Side-chain replacements in a minibinder against an Acidianus tRNA intron endonuclease domain

A phenylalanine projects from a helix of the target, the tRNA intron endonuclease catalytic domain-containing protein of Acidianus, forming a hydrophobic patch with neighbouring isoleucines.

Target sequence: MTETKVEELLTKIMSSKISEKDLQELQAIYSNDKNFWNKISVVIDLRLRSKKAKISSKVDNLIYLYDSSGKVIGIVIIYNENEPLKINEIFKFIEIAKSSNVDAYLAIIDKYGDITYYNLSEVSLSKG

Starting 63-residue minibinder: GVQVIQLENKIIILFDEDVDLDEVYIEPDNKRARVWFKDGSEPDEALKPSKALVLTPVDFDLQ

In silico complex, binder last:
Amino acid sequence: MTETKVEELLTKIMSSKISEKDLQELQAIYSNDKNFWNKISVVIDLRLRSKKAKISSKVDNLIYLYDSSGKVIGIVIIYNENEPLKINEIFKFIEIAKSSNVDAYLAIIDKYGDITYYNLSEVSLSKG
Amino acid sequence: GVQVIQLENKIIILFDEDVDLDEVYIEPDNKRARVWFKDGSEPDEALKPSKALVLTPVDFDLQ
């Protein structure tokens, strides 16, 4: 659908068929999206680990995980290792996942491009 | 305040009830999380935590 071009480019990247012209086109088209390469890197890493991952054209900052039946089972938010993030935004992300009955994940990309994944959960603590 | 506990297989961040979550920032690291307030100050330890954020490493190769 609207993701057809992105899927073609992902397929070319993963099959080592992407040309220098393809890379220049990607750079030109997505020059205004500073998170584009992070999203591509995470999607490729997840797919190499045999996960059904897609970048949503409707929500540009999320990656969706699917099961074998095509049902969304998780959502992934991406941050760089040195990028500050507000705690309240993490809790809001967890609440979105809970209301959608999916797992919440955080992907951290280090300065070498290695990606670490965390499952995110909130625990309410009882007063004694 | 806010307390970060690094365990072997998870990172736990504890928040006292009176902490304004809009004022707390985290800088995630693959070994630990650094926490501070919007004004740049570091929080005092949590004395009566009411909420926790738990980060559990995931190995997608095993799932």

The binder's Phe15 and Leu53 meet that phenylalanine, Phe91. The binder's third strand pairs with the backbone of target Leu85 and Ile87, and its fifth runs along target Asn119 to Leu125. All structures and binding effects here are computed, not measured. Each mutant is made from, and compared with, the parent sequence, meaning the best design so far.

1. Is glutamate 27 to phenylalanine, in the binder's third strand, a neutral change for binding? Result: No, it is predicted to be detrimental. The ring meets target Glu81 instead of Asn82, and binder Leu21 and Asp22 lose their hydrogen bonds to target Asn88. An aromatic group may suit this polar loop poorly.

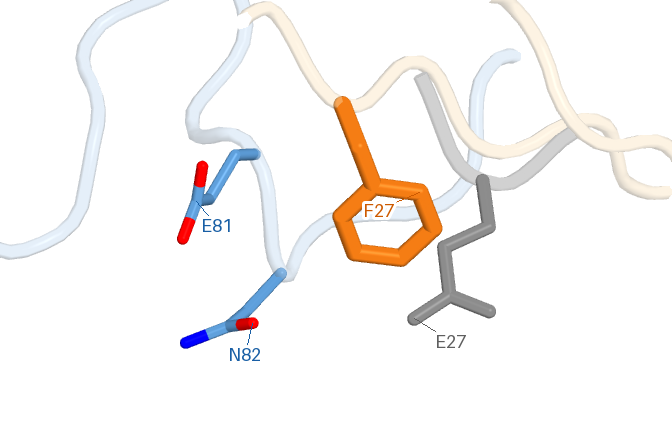
Glutamate 27 (gray) to phenylalanine (orange), with target Glu81 and Asn82 (blue). Throughout, dashed lines are the polar contacts of just the one model drawn; the description keeps to bonds found in a majority of the models.

2. Would isoleucine 26 to valine, in the same strand, raise or lower binding? Result: Neither; predicted binding stays about the same. Valine keeps the backbone hydrogen bond to target Leu85 and still touches Ile87, so the lost packing against Leu85 and Ile90 seems dispensable.

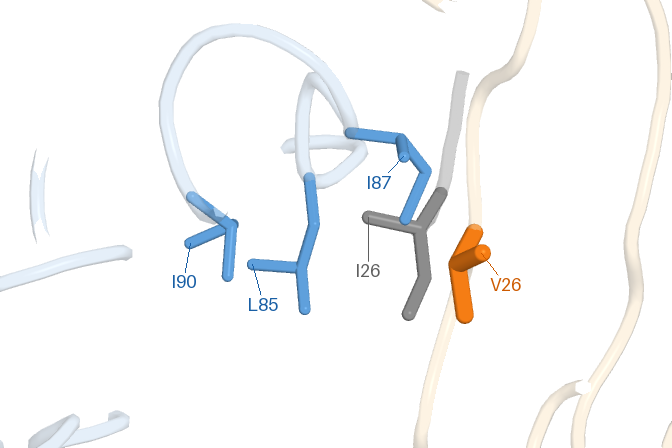
Isoleucine 26 to valine, with target Leu85, Ile87 and Ile90.

3. How does proline 57 to phenylalanine, in the fifth strand, change affinity? Result: It probably leaves modelled affinity unchanged. Contact moves from target Tyr118 to Thr116. Elsewhere, binder Leu21 leaves target Asn88 and Phe91, while new backbone bonds to Leu85 and Ile87 may compensate.

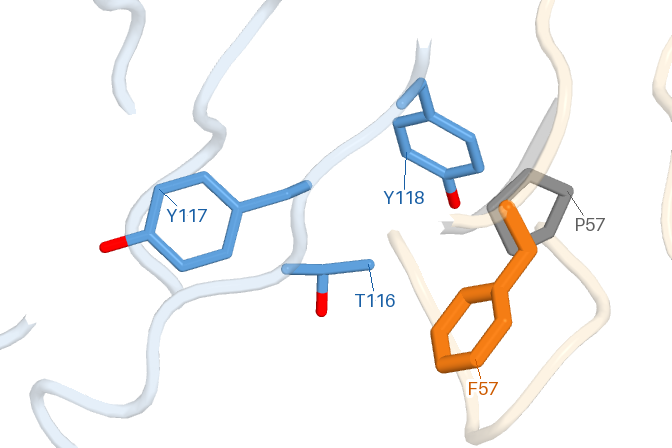
Proline 57 to phenylalanine, with target Thr116 and Tyr118.

4. Is isoleucine 26 to glycine, with valine 54 to alanine in the fifth strand, neutral? Result: No, it is predicted to be highly detrimental. Ala54 keeps the backbone bond to target Ser121, but Gly26 holds no lasting contact and the binder shifts. Flexible glycine may loosen the strand, though neither replacement is tested alone.

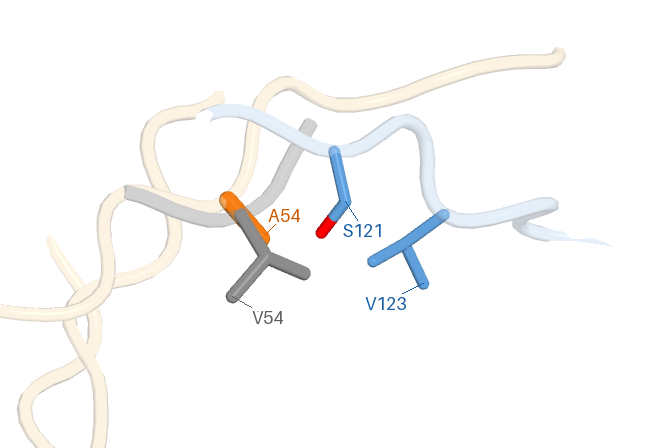
Valine 54 to alanine, with target Ser121 and Val123.

5. Would glutamate 27 to proline, with proline 49 to aspartate in a loop, raise or lower binding? Result: Lower it greatly, by prediction. Pro27 loses target Asn82, and Asp49 only grazes target Leu125, where proline had rested. Proline often distorts strands and aspartate is a poor partner for leucine, so either could be responsible.

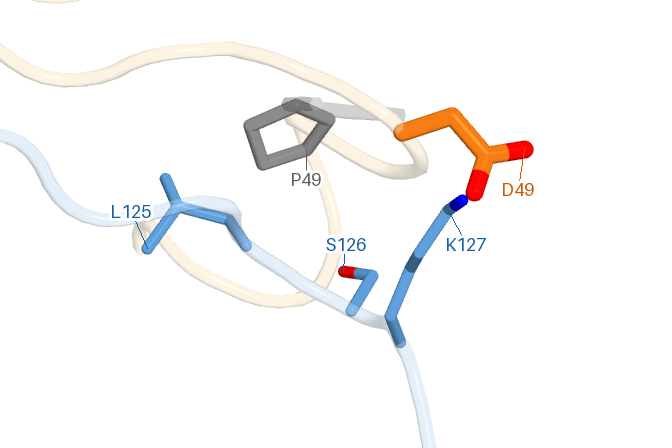
Proline 49 to aspartate, with target Leu125, Ser126 and Lys127.

6. How does leucine 53 to arginine, in the fifth strand, change affinity? Result: It sharply lowers predicted affinity. Leucine nestles against target Ile90 and Phe91, whereas the mutant cannot be placed reliably on the target. Burying a charge in this hydrophobic patch is probably too costly.

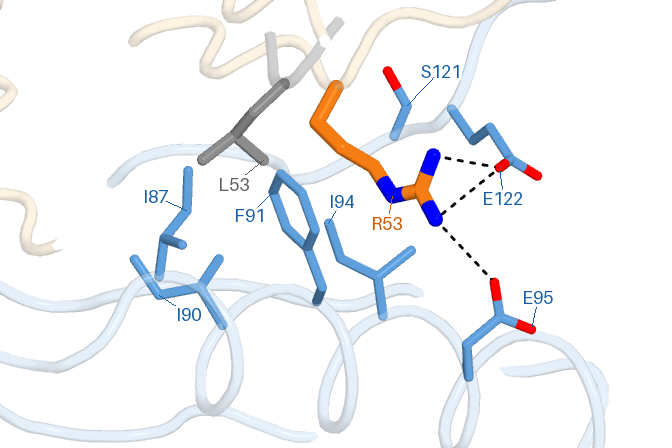
Leucine 53 to arginine, with target Ile87, Ile90, Phe91 and Ile94.

7. Is glutamate 27 to aspartate neutral? Result: No, the computed loss of binding is large. Aspartate no longer holds target Asn82, and binder Val24 loses its backbone bond to target Ile87. Since the charge is unchanged, shorter reach or aspartate's weaker preference for strands may be the cause.

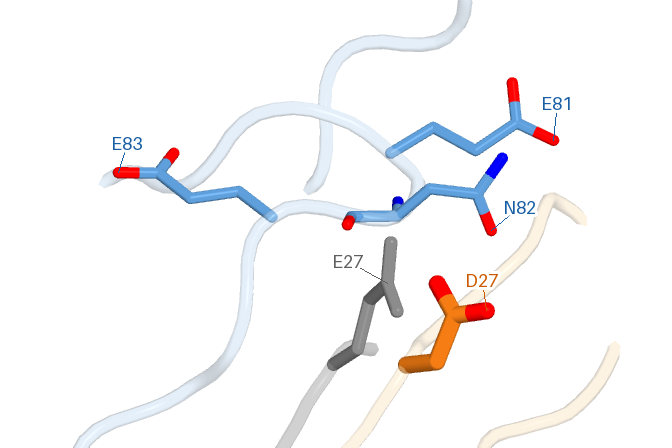
Glutamate 27 to aspartate, with target Glu81, Asn82 and Glu83.

8. Would proline 49 to threonine, with leucine 55 to threonine in the fifth strand, raise or lower binding? Result: It is expected to lower it severely. In the parent sequence, Pro49 touches target Leu125, and Leu55 lies against target Tyr118 and Leu120. The mutant has no dependable bound arrangement. Lost hydrophobic contact is a plausible reason, but the two effects cannot be separated.

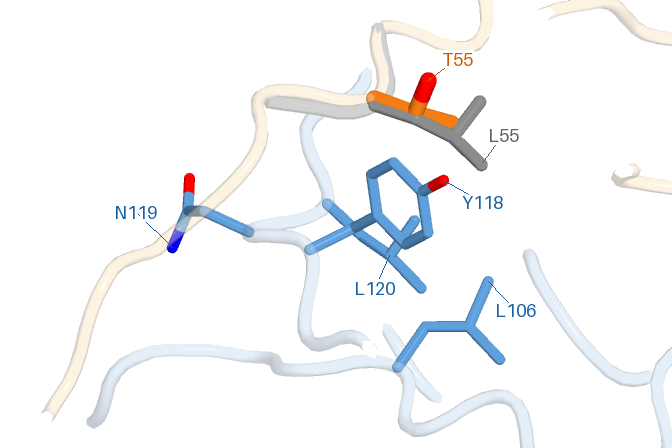
Leucine 55 to threonine, with target Leu106, Tyr118 and Leu120.

9. How does phenylalanine 15 to tyrosine, in the second strand, change affinity? Result: It lowers modelled affinity. The ring still meets target Ile87 and Phe91, but binder Leu21 withdraws from target Asn88 and Phe91. The added hydroxyl may be unwelcome in these nonpolar surroundings.

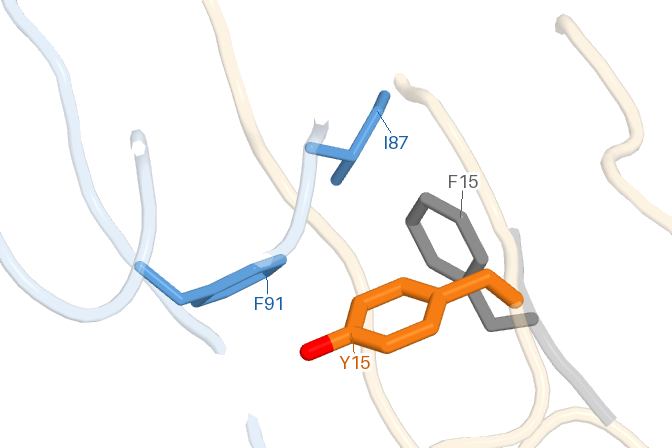
Phenylalanine 15 to tyrosine, with target Ile87 and Phe91.

10. Is isoleucine 26 to valine, with glutamine 63 to methionine at the binder's tail, neutral? Result: Yes, it is predicted to be about neutral. Valine retains target Leu85 and Ile87 but not Ile90. Methionine gives up a hydrogen bond to target Lys51 and merely brushes the surface, suggesting that this bond matters little.

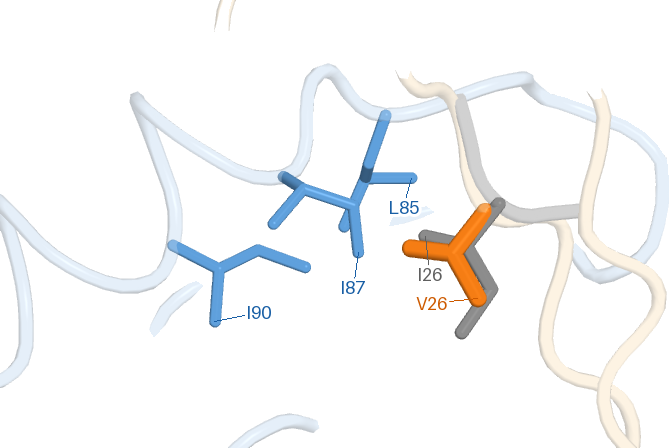
Isoleucine 26 to valine, with target Leu85, Ile87 and Ile90.

11. Would leucine 55 to phenylalanine raise or lower binding? Result: Lower it, as computed. The ring keeps target Tyr118 and Leu120 and adds Leu85 and Leu106, yet binder Leu21 loses target Asn88 and Phe91. The extra bulk may gain local contact at the expense of overall fit.

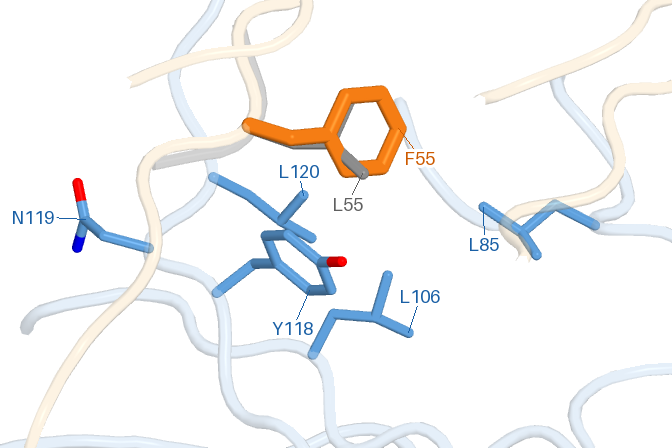
Leucine 55 to phenylalanine, with target Leu85, Leu106, Tyr118 and Leu120.

12. How does isoleucine 26 to alanine, with valine 54 to isoleucine, change affinity? Result: It raises predicted affinity, and both replacements enter the parent sequence. The backbone bonds to target Leu85 and Ser121 persist, while alanine's packing is limited to target Ile87. The contacts do not explain the gain, and neither replacement can take sole credit.

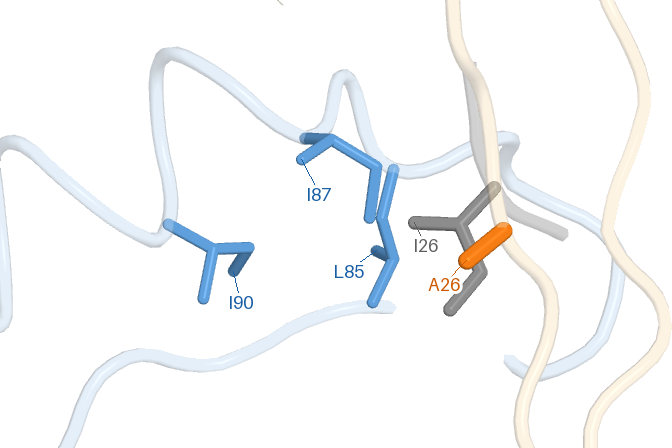
Isoleucine 26 to alanine, with target Leu85, Ile87 and Ile90.

13. Is serine 50 to lysine in the fifth strand, with leucine 62 to asparagine in the tail, neutral? Result: No, it is modelled as detrimental. Position 50 keeps its backbone bond to target Leu125, and position 62 has no stable contact before or after. Binder Ala26 loses touch with target Ile87, but the cause of the decline is unclear.

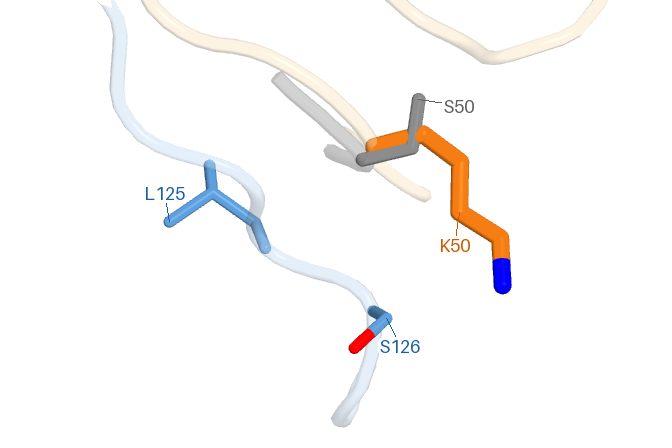
Serine 50 to lysine, with target Leu125 and Ser126.

14. Would proline 28 to leucine, in the third strand, raise or lower binding? Result: It is expected to raise it, and leucine joins the parent sequence. Proline touches target Leu85 and Tyr118; leucine instead reaches Ile108 and forms a backbone bond with Asn82. Binder Asn30 also gains a hydrogen bond to target Glu81. Leucine has the amide hydrogen that proline lacks, which may let the strand pairing extend.

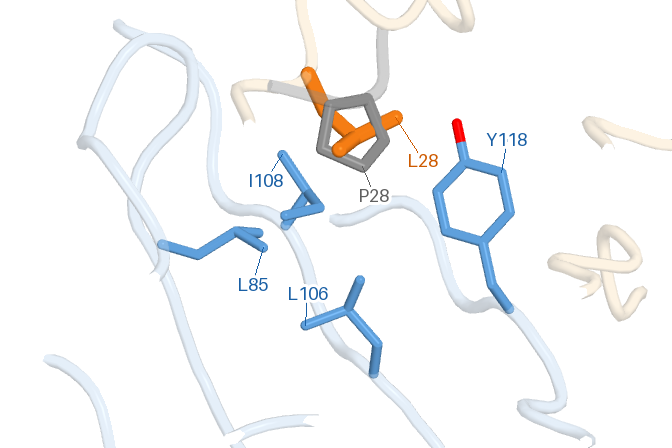
Proline 28 to leucine, with target Leu85, Ile108 and Tyr118.

15. How does alanine 26 to isoleucine, with isoleucine 54 to valine, change affinity? Result: Predicted affinity is about unchanged, so the parent sequence stands. The backbone bonds remain, and Ile26 adds contact with target Leu85. Because this reverses mutant 12, that pair's advantage may fade once Leu28 is present.

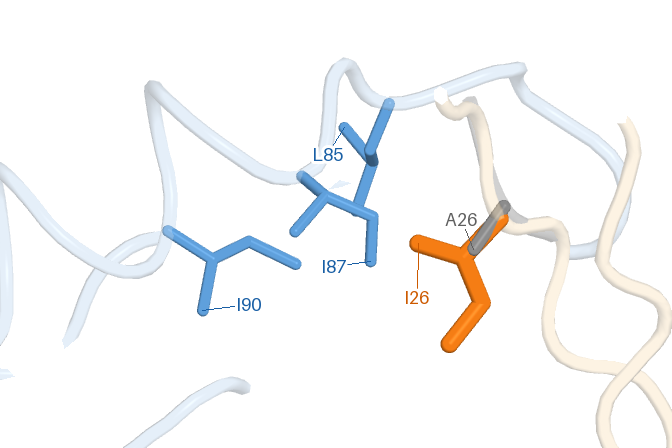
Alanine 26 to isoleucine, with target Leu85, Ile87 and Ile90.

16. Is alanine 26 to tyrosine neutral? Result: No, it is predicted to be very detrimental. Tyrosine keeps the backbone bond and touches target Leu85 and Ile90 as well as Ile87, so contacts alone do not explain the drop. A large ring with a polar tip may strain a site that accepts alanine, valine and isoleucine.

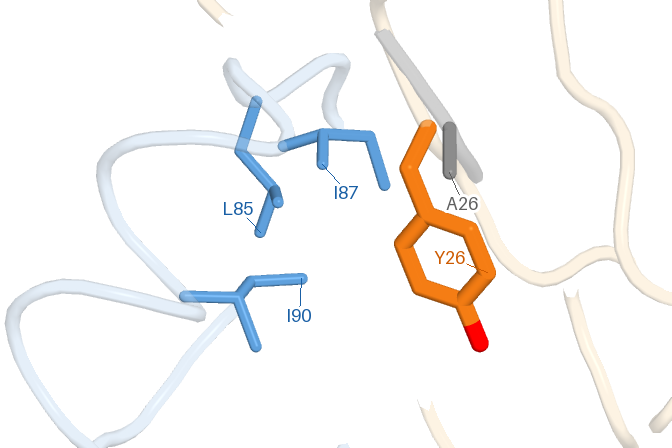
Alanine 26 to tyrosine, with target Leu85, Ile87 and Ile90.

17. Would glutamate 27 to arginine raise or lower binding? Result: Neither; computed binding is much the same, and glutamate stays. Arginine preserves the contact with target Asn82 despite its opposite charge. Given the aspartate and phenylalanine mutants, a long, flexible polar side chain seems to matter more than charge.

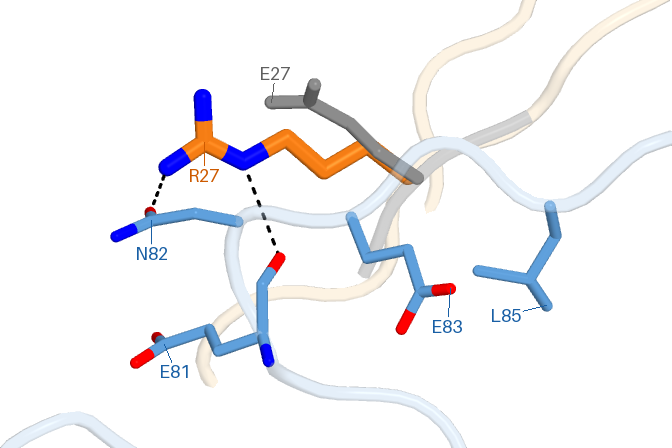
Glutamate 27 to arginine, with target Glu81, Asn82 and Glu83.

The best design carries isoleucine 26 to alanine, proline 28 to leucine and valine 54 to isoleucine, and is predicted to bind far better than the starting one.

Final sequence: GVQVIQLENKIIILFDEDVDLDEVYAELDNKRARVWFKDGSEPDEALKPSKALILTPVDFDLQ

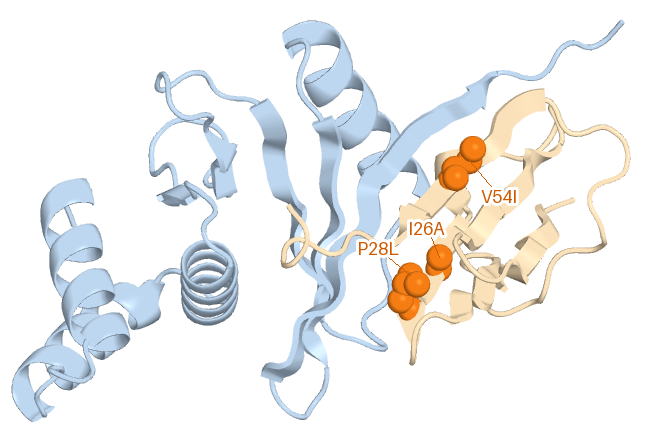
The final complex, with the target pale blue, the binder pale orange and the replaced side chains as orange spheres.

For this target, the predictions favor a binder that pairs its strands with two stretches of target backbone, Asn82 to Ile87 and Tyr117 to Leu125, supported by well-fitted hydrophobic side chains. Binder Phe15 and Leu53 cover the patch around target Phe91, and binder Leu55 meets target Tyr118 and Leu120. Binder Val58 and Phe60 add nonpolar contact, while Lys51 and Asp61 form salt bridges with target Glu122 and Arg49, though no mutant tests these positions.

In the binder's third strand, the predictions favor a small or medium aliphatic residue at 26, a long polar one at 27 and leucine over proline at 28. They argue against arginine at 53, a hydroxyl on the ring at 15, aspartate at 27, and aromatic rings at 26, 27 or 55. Glycine at 26, proline at 27 and polar residues at 49 or 55 are also suspect, although each appears only alongside another replacement.